# Shaping a minibinder against a PRC-barrel domain

The target, a PRC-barrel domain-containing protein from Syntrophomonadaceae: MKLRNILSLPVFYEPTATVIGSVKEVVVDDSYRIDYLIINTNESEVRMIPSPCFVLGQHAVLIHDMASIKPCPAREESTVYEKKVGDVIYDEQGREVGAVSDFIISAQDHRVWGVEVYSGALNDILQGRCEIPLDQVTWKSITSAVIESERRA

The starting binder, an 81-residue miniprotein: NKFPFRNFLHVEFSNLSEREKKLVIALIRQVLLDPSVIEPGNSLSGIVIDPETGRLKRVTLKYKFEDGFFEITGFDEEDVN

Co-folded model of the target and the binder:
């Protein structure tokens, strides 16, 4: 699932079948895993839910225990997601393929397994955006990466 | 955001036993996890594990969704063996 599709998802408390808030932000760590979510509660409070405490669904974030909702940690730096979105993607010949437009999340294990690539509005409309496995991406600088499209299984 | 349940507040149960409510919650959980089964204003159907017996049940429910309330208007269950 695309990381941007997690934003604004309802937070569903399973024991009472009740929505208790919505996702405000997805925090990805340097290991390319979801570390925690930032949520808006129904009382307009900003809180966090640690990665082990929620199940990630296509239509909701599911929690089983209200104690999973915790105060937000202090954070001063941009997340890996914020740093990597917009990075230019090159092929092995140095040709520009496009730019990172999103992360692709495994709902089962909360890991980033791939990146979505924007390669121009017209091309994306005609062919859709490419999804590239993260293990085929080599980050060359703070603004660029190279893909190995010929190494797919 | 494409999912119609974003205004969803809670599920209203009426005339269901506690066991039947658990089956409904199990089906709604599956629906929230899997977008392929969501049709707003329609019936929902899926296979769930009966929490009391551990056996598979096919649950079909009809619902009405208004103002963030998900009201169950019809319920049926069937063994899957």
């Amino acid at each position: 699932m695309k990381l941007r599709n997690i934003l604004s998802l309802p937070v569903f408390y399973e024991p009472t079948a009740t929505v208790i808030g919505s996702v405000k932000e997805v925090v990805v760590d340097d290991s390319y895993r979801i570390d925690y979510l930032i949520i808006n509660t129904n009382e307009s409070e900003v809180r966090m839910i640690p990665s082990p405490c929620f199940v990630l669904g296509q239509h909701a974030v599911l929690i089983h225990d209200m104690a999973s909702i915790k105060p937000c940690p202090a954070r001063e730096e941009s997340t890996v997601y914020e740093k990597k979105v917009g990075d230019v993607i090159y092929d092995e010949q140095g040709r520009e393929v496009g730019a990172v437009s999103d992360f692709i999340i495994s709902a089962q294990d909360h890991r980033v397994w791939g990146v979505e690539v924007y390669s121009g509005a017209l091309n994306d409309i005609l062919q859709g955006r490419c999804e590239i496995p993260l293990d085929q991406v080599t980050w060359k600088s703070i603004t660029s990466a190279v893909i190995e499209s010929e190494r797919r299984a | 955001n494409k999912f119609p349940f974003r205004n969803f507040l809670h599920v209203e149960f009426s005339n269901l036993s506690e066991r039947e409510k658990k089956l409904v919650i199990a089906l709604i959980r599956q629906v929230l996890l899997d977008p392929s089964v969501i049709e707003p204003g329609n019936s929902l159907s899926g296979i769930v594990i009966d929490p009391e017996t551990g056996r598979l049940k096919r649950v079909t429910l009809k619902y009405k969704f208004e103002d963030g309330f998900f009201e169950i208007t019809g319920f049926d269950e069937e063994d899957v063996n």

The site takes in the target's strand residues Leu9, Pro10, Phe12, Ala17 to Val19 and Leu62, along with the helical Asn5 and two loop stretches, Glu14 to Thr16 and Val55 to Ala60. Every structure and binding outcome here is a prediction, with no measurement behind it. Each mutant is built on the running best and compared with it.

## The first helix and its neighboring loops

The starting binder has no reliable docked position, so its residues have no assignable contacts. The first substitution is Arg29→Gln, in the binder's first helix. Its predicted effect on binding is detrimental. A positive charge is gone, but with the mutant's placement also uncertain, the contacts offer no explanation.

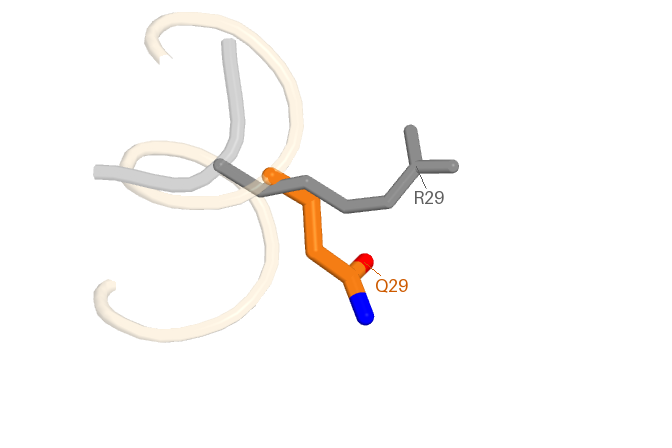
Arg29→Gln, with the old binder laid onto the new pose and no target residue near enough to draw; close-ups show old side chains in gray, new ones in orange and target residues in blue. These views use one predicted model apiece and draw its polar contacts as dashes; the discussion ignores those that don't recur across predictions.

Arg6→Lys swaps one positive side chain for another in a loop near the binder's N-terminus. Per the model, it probably leaves affinity about the same. The docking stays uncertain, and the starting design stands.

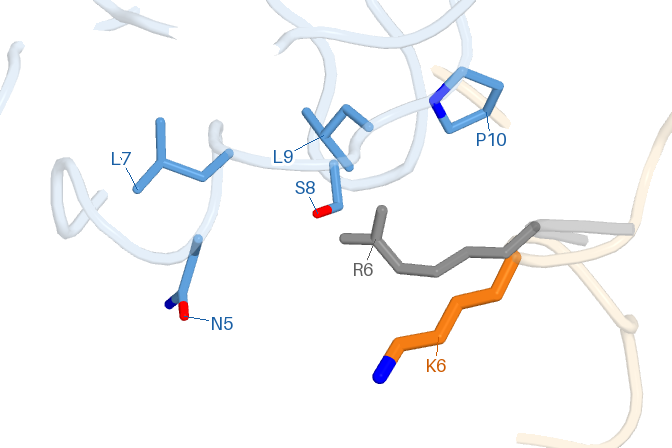
Arg6→Lys, with target Asn5, Leu7, Ser8, Leu9 and Pro10.

Arg6→Gly + Leu32→Met removes that loop side chain and puts a more flexible hydrophobic one in the helix. This mutant is predicted to bind less favorably than the running best. No dependable pose emerges, and the two effects cannot be separated.

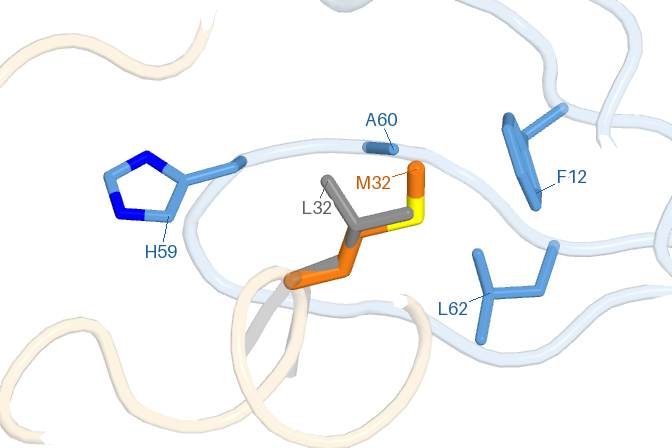
Leu32→Met, with target Phe12, His59, Ala60 and Leu62.

Phe8→Arg + Pro35→Asn makes two binder loop positions polar. The binder is expected to hold on about as tightly as before, and the pair is not kept. With neither design convincingly docked, the tie says little about either position.

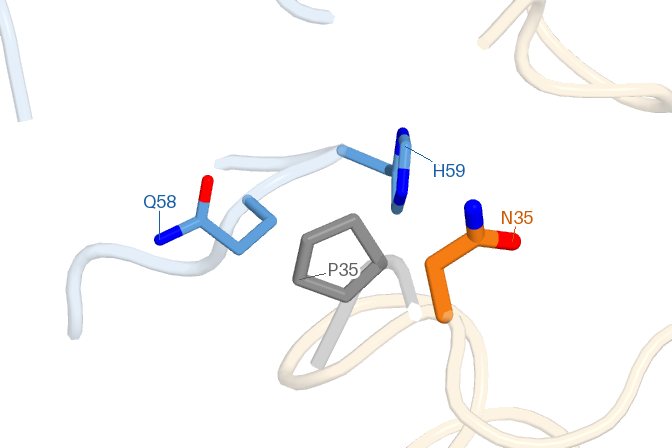
Pro35→Asn, with target Gln58 and His59.

Phe5→Met + Ile25→Thr replaces an aromatic ring in the loop and makes a helix position smaller and more polar. The computed effect is unfavorable. Lost hydrophobic surface could be responsible, but there is no trustworthy pose to check that against.

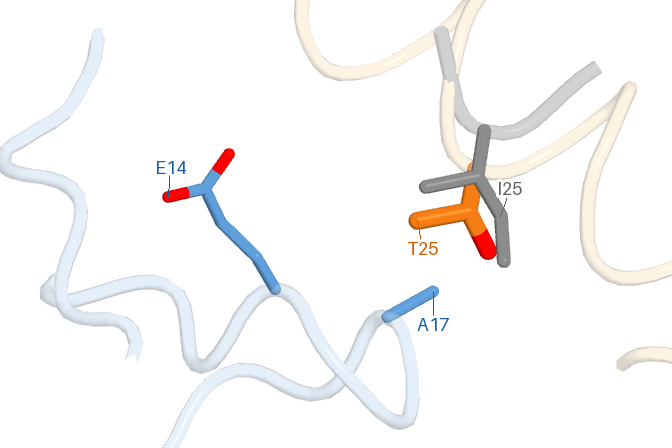
Ile25→Thr, with target Glu14 and Ala17.

Leu32→Glu puts a negative charge in place of a hydrophobic helix residue. The model suggests lower affinity. The placement is still unresolved, so this only hints that position 32 prefers a nonpolar side chain.

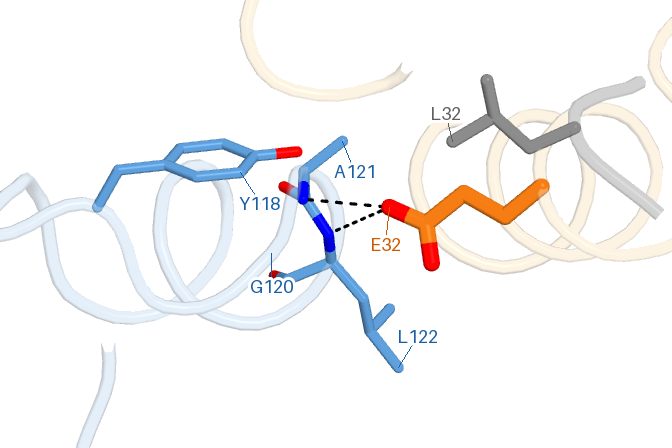
Leu32→Glu, with the old binder laid onto the new pose, beside target Tyr118, Gly120, Ala121 and Leu122.

## The first strand and the end of the helix

His10→Lys changes a residue with no assigned contacts in the binder's first strand. In simulations of the complex, the mutant is predicted to bind more favorably, and it becomes the running best.

The complex now has a credible pose, in which Lys10 just grazes target Ala17 and Thr18. Beside it, the binder's backbone hydrogen-bonds to target Ala17 and Val19, while the helix reaches Glu14 and the loop around Gln58. Lysine may sit more comfortably than histidine next to the paired backbones, though such light contact does not fully explain the gain.

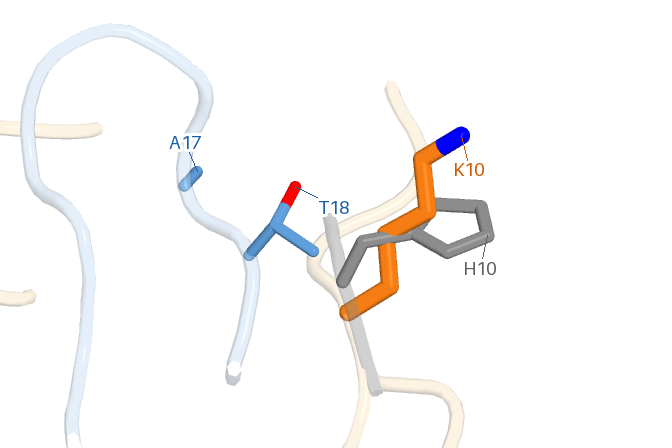
His10→Lys, with target Ala17 and Thr18.

Next is Leu33→Tyr + Asp34→Gln. The binder's Leu33 rests against target Val55 and Leu62 and makes a backbone hydrogen bond with Gln58, which Asp34 only brushes. After these substitutions, the predicted grip is far looser. The defined pose disappears. Tyrosine may be a poor fit for a spot that suits leucine, but Gln34 could share the blame.

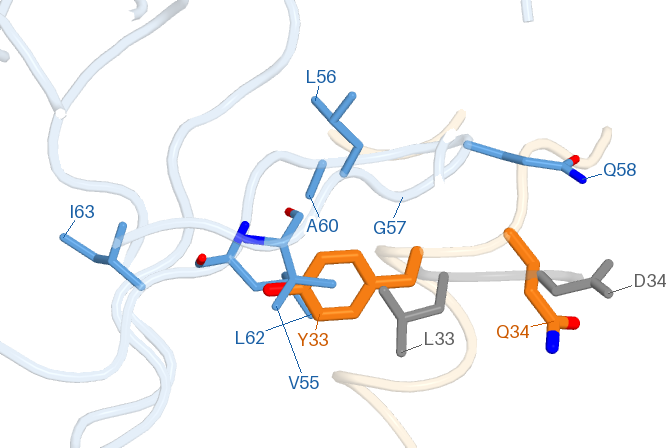
Leu33→Tyr + Asp34→Gln, laid onto the earlier pose, with target Val55 to Gln58, Ala60, Leu62 and Ile63.

Val11→Leu + Arg29→Lys makes two conservative swaps. The binder's Val11 lies against target Ala17 and bonds to its backbone, while Arg29 forms a salt bridge with Glu14 and leans on both Glu14 and Leu62. The predicted effect is strongly detrimental, and the docking becomes uncertain again. Lysine keeps the charge but lacks arginine's reach and broad hydrogen-bonding tip, which may matter here. Leucine might also sit differently in the strand.

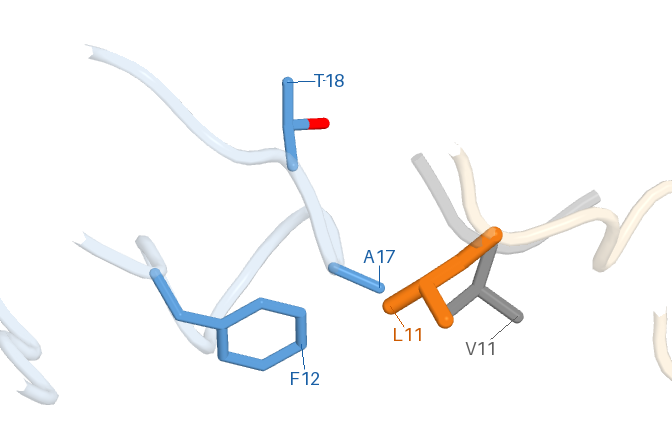
Val11→Leu, laid onto the earlier pose, with target Phe12, Ala17 and Thr18.

Asp34→Gly + Val80→Ala trims two binder loop residues. Asp34 makes glancing contact with target Gln58, and Val80 has no consistent target partner. Per the model, the pair probably boosts affinity a great deal, and both substitutions carry forward.

Gly34 lightly touches target Gln58 and His59, Ala80 stays out of steady contact, and the binder's Pro35 stops pressing on Gln58 and His59. Glycine allows backbone angles that other residues resist, so it may let the chain leave the helix more comfortably. An indirect contribution from Ala80 cannot be excluded.

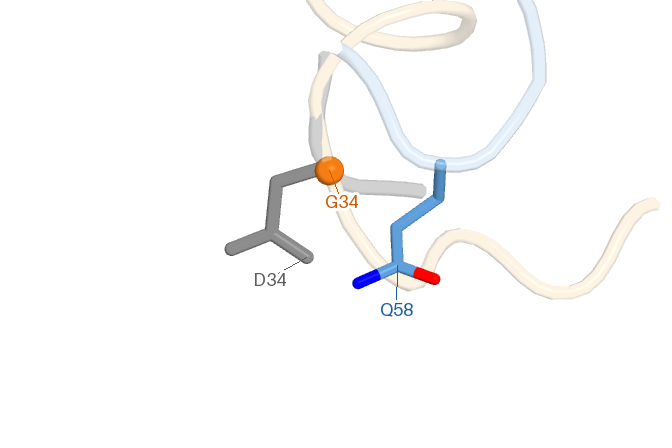
Asp34→Gly, with target Gln58.

## Along the target's Ala17 to Val19 strand

Phe5→Pro + Leu9→Gln alters the loop leading into the binder's strand. Phe5 sits against target His59, and Leu9 makes a backbone hydrogen bond with Val19. The mutant is computed to bind far less favorably, with no reliable pose. Glutamine could make the same backbone bond, so the cause may lie in lost hydrophobic side chains or in proline reshaping the loop.

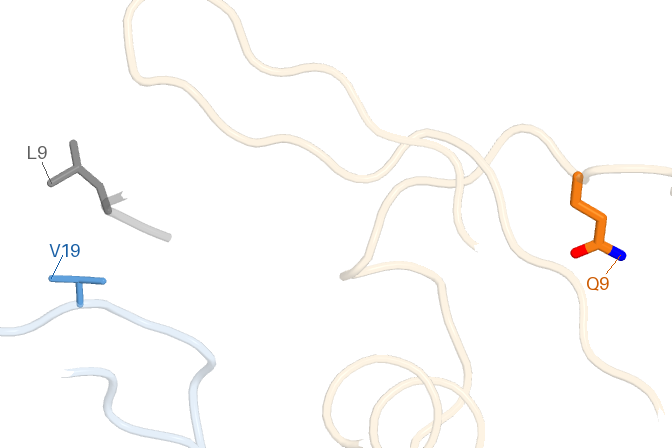
Leu9→Gln, laid onto the earlier pose, with target Val19.

In Val11→Trp + Phe13→Met, both old residues contact target Ala17. Val11 also touches target Phe12 and supplies the backbone bond to Ala17. The binder is predicted to hold on more tightly, and this mutant becomes the running best.

Trp11 keeps the backbone bond and packs against target Phe12, while Met13 only skims Ala17. In the binder's helix, Ile28 gains contact with Phe12 and Ile25 leaves Ala17. The packing thus shifts from a small methyl group toward a broad aromatic ring, plausibly a better hydrophobic anchor. This comparison alone cannot divide the credit.

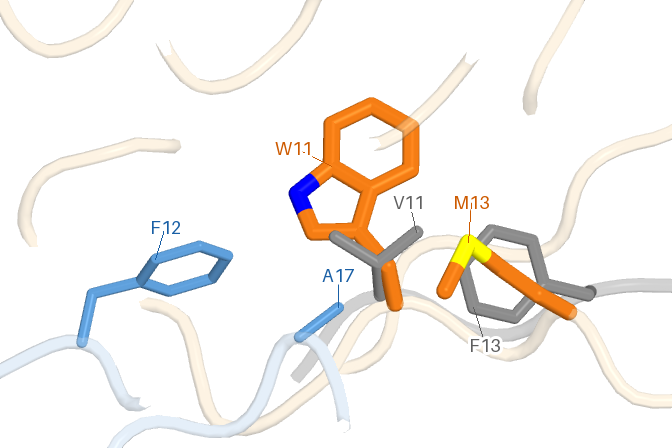
Val11→Trp + Phe13→Met, with target Phe12 and Ala17.

Leu9→Phe + Trp11→Arg changes the two binder residues whose backbones bond to target Val19 and Ala17, including the tryptophan on Phe12. The computed effect is severely unfavorable, and the binder no longer settles into a clear position. A charged arginine is probably a poor replacement in this hydrophobic cluster, although the bulkier Phe9 may also interfere.

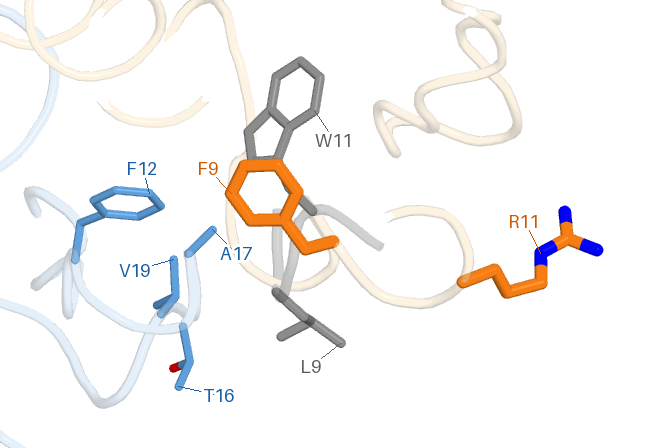
Leu9→Phe + Trp11→Arg, laid onto the earlier pose, with target Phe12, Thr16, Ala17 and Val19.

## Around the target's Glu14, Leu62 and Phe12

Arg29→Leu replaces the binder side chain that pairs with target Glu14 and lies against Leu62. According to the model, it probably lowers affinity sharply, and the pose is lost. Leucine could offer hydrophobic contact to Leu62, but it cannot form a salt bridge. Together with the glutamine and lysine mutants, this suggests that the position needs arginine's combination of charge and shape.

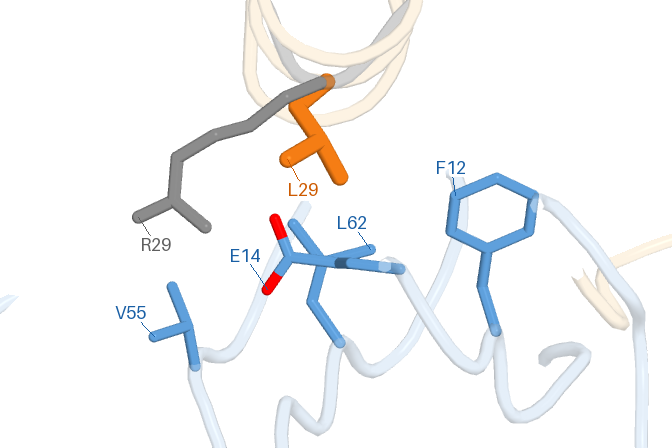
Arg29→Leu, laid onto the earlier pose, with target Phe12, Glu14, Val55 and Leu62.

Then comes Arg6→Ile + Leu33→Ala. The binder's Arg6 brushes target Asn5, Leu9, Pro10 and Gln58, while Leu33 contacts Leu62 and bonds to the Gln58 backbone. In simulations, this mutant is predicted to bind much less favorably, and it lacks a dependable pose. Alanine is probably too short to cover Leu62. With the earlier tyrosine mutant, that points to a medium-sized aliphatic residue at position 33, though neither substitution is tested alone.

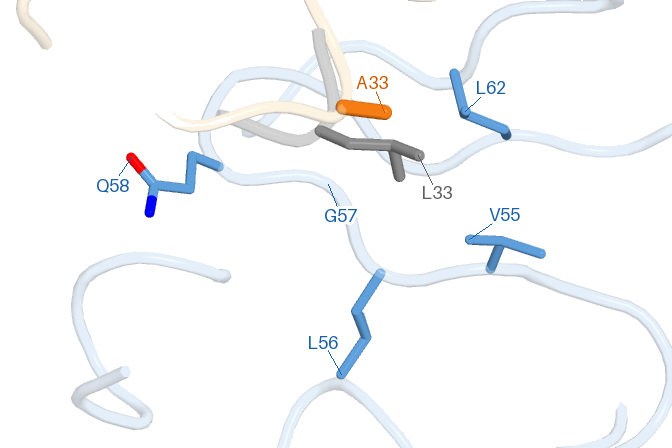
Leu33→Ala, with target Val55, Leu56, Gly57, Gln58 and Leu62.

Leu32→Ala + Val37→Leu shrinks one binder residue and enlarges another. Leu32 nestles among target Phe12, Ala60 and Leu62 and makes backbone hydrogen bonds with Gln58 and His59, whereas Val37 has no lasting target contact. The modelled hold is far looser, and the docking is unresolved. Alanine likely leaves a gap in the hydrophobic patch, though Leu37 could also disturb the binder. The earlier methionine and glutamate mutants are consistent with a preference for leucine.

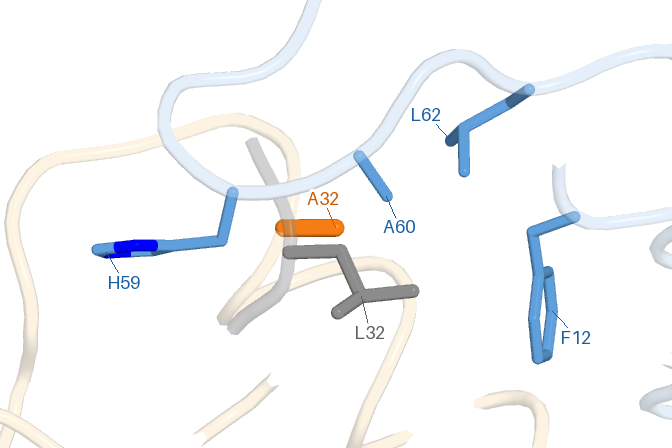
Leu32→Ala, with target Phe12, His59, Ala60 and Leu62.

Trp11→Ile puts a branched aliphatic residue where the binder's tryptophan meets target Phe12 and bonds to the Ala17 backbone. The predicted effect is detrimental, so Trp11 stays.

Ile11 keeps the backbone bond and touches both Phe12 and Ala17, much as valine did, but the binder's Ile28 loses its contact with Phe12. This single substitution shows that the model prefers tryptophan to isoleucine here, perhaps because the large ring helps strand and helix close around Phe12 together.

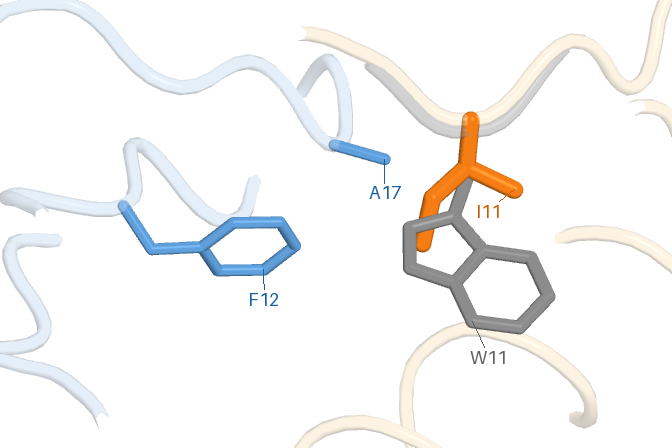
Trp11→Ile, with target Phe12 and Ala17.

Phe8→Tyr + Ile25→Pro adds a hydroxyl to the binder ring lying on target Phe12 and Val19, and replaces a helix residue that grazes Glu14 and Pro15. Per the model, affinity probably falls steeply, and no clear pose remains. Proline may disrupt the helix carrying Arg29, Leu32 and Leu33. Burying the tyrosine hydroxyl could be costly too.

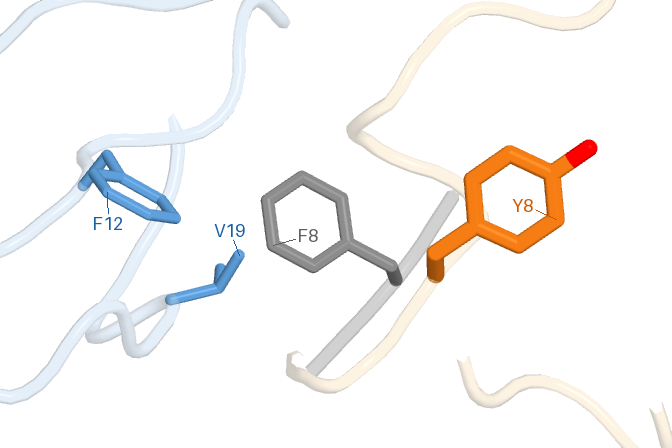
Phe8→Tyr, laid onto the earlier pose, with target Phe12 and Val19.

## The whole interface

The best design overall carries His10→Lys + Val11→Trp + Phe13→Met + Asp34→Gly + Val80→Ala. It is predicted to bind far better than the starting design, with a confidently modelled interface.

Its sequence: NKFPFRNFLKWEMSNLSEREKKLVIALIRQVLLGPSVIEPGNSLSGIVIDPETGRLKRVTLKYKFEDGFFEITGFDEEDAN

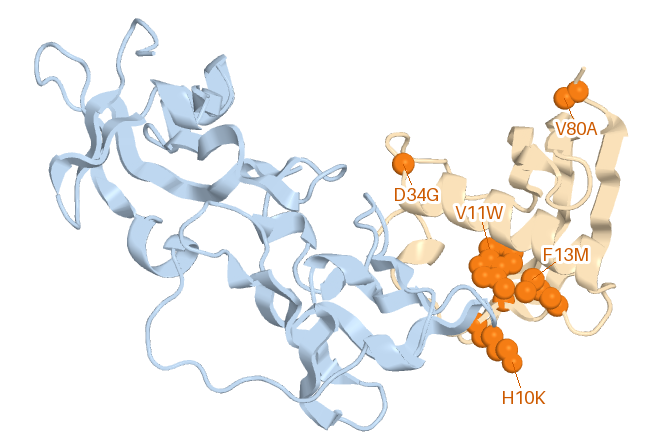
The final complex, with the target in pale blue, the binder in pale orange and the side chains that differ from the start as orange spheres.

The predictions favor a binder that surrounds target Phe12 with hydrophobic side chains. Here these are Phe8, which also covers Val19, a large aromatic Trp11, and Ile28 and Leu32 from the helix. Leu32 also reaches target Ala60 and Leu62, and Leu33 adds to the packing on Leu62. At the edge of this patch, arginine is favored at position 29, where it pairs with target Glu14.

Backbone hydrogen bonds hold both sides: binder residues 9 and 11 meet target Val19 and Ala17, while residues 32 and 33 meet the loop at Gln58 and His59. Lysine is preferred to histidine at position 10, against target Thr18. Glycine appears to suit position 34, although it is only seen together with Ala80.

The predictions argue against replacing Arg29, exchanging Trp11 for isoleucine or putting a charge at position 32. More tentatively, since the evidence comes from paired substitutions, they also disfavor shrinking Leu32 or Leu33, enlarging Leu33, placing a charge at position 11 and introducing proline into the binding helix.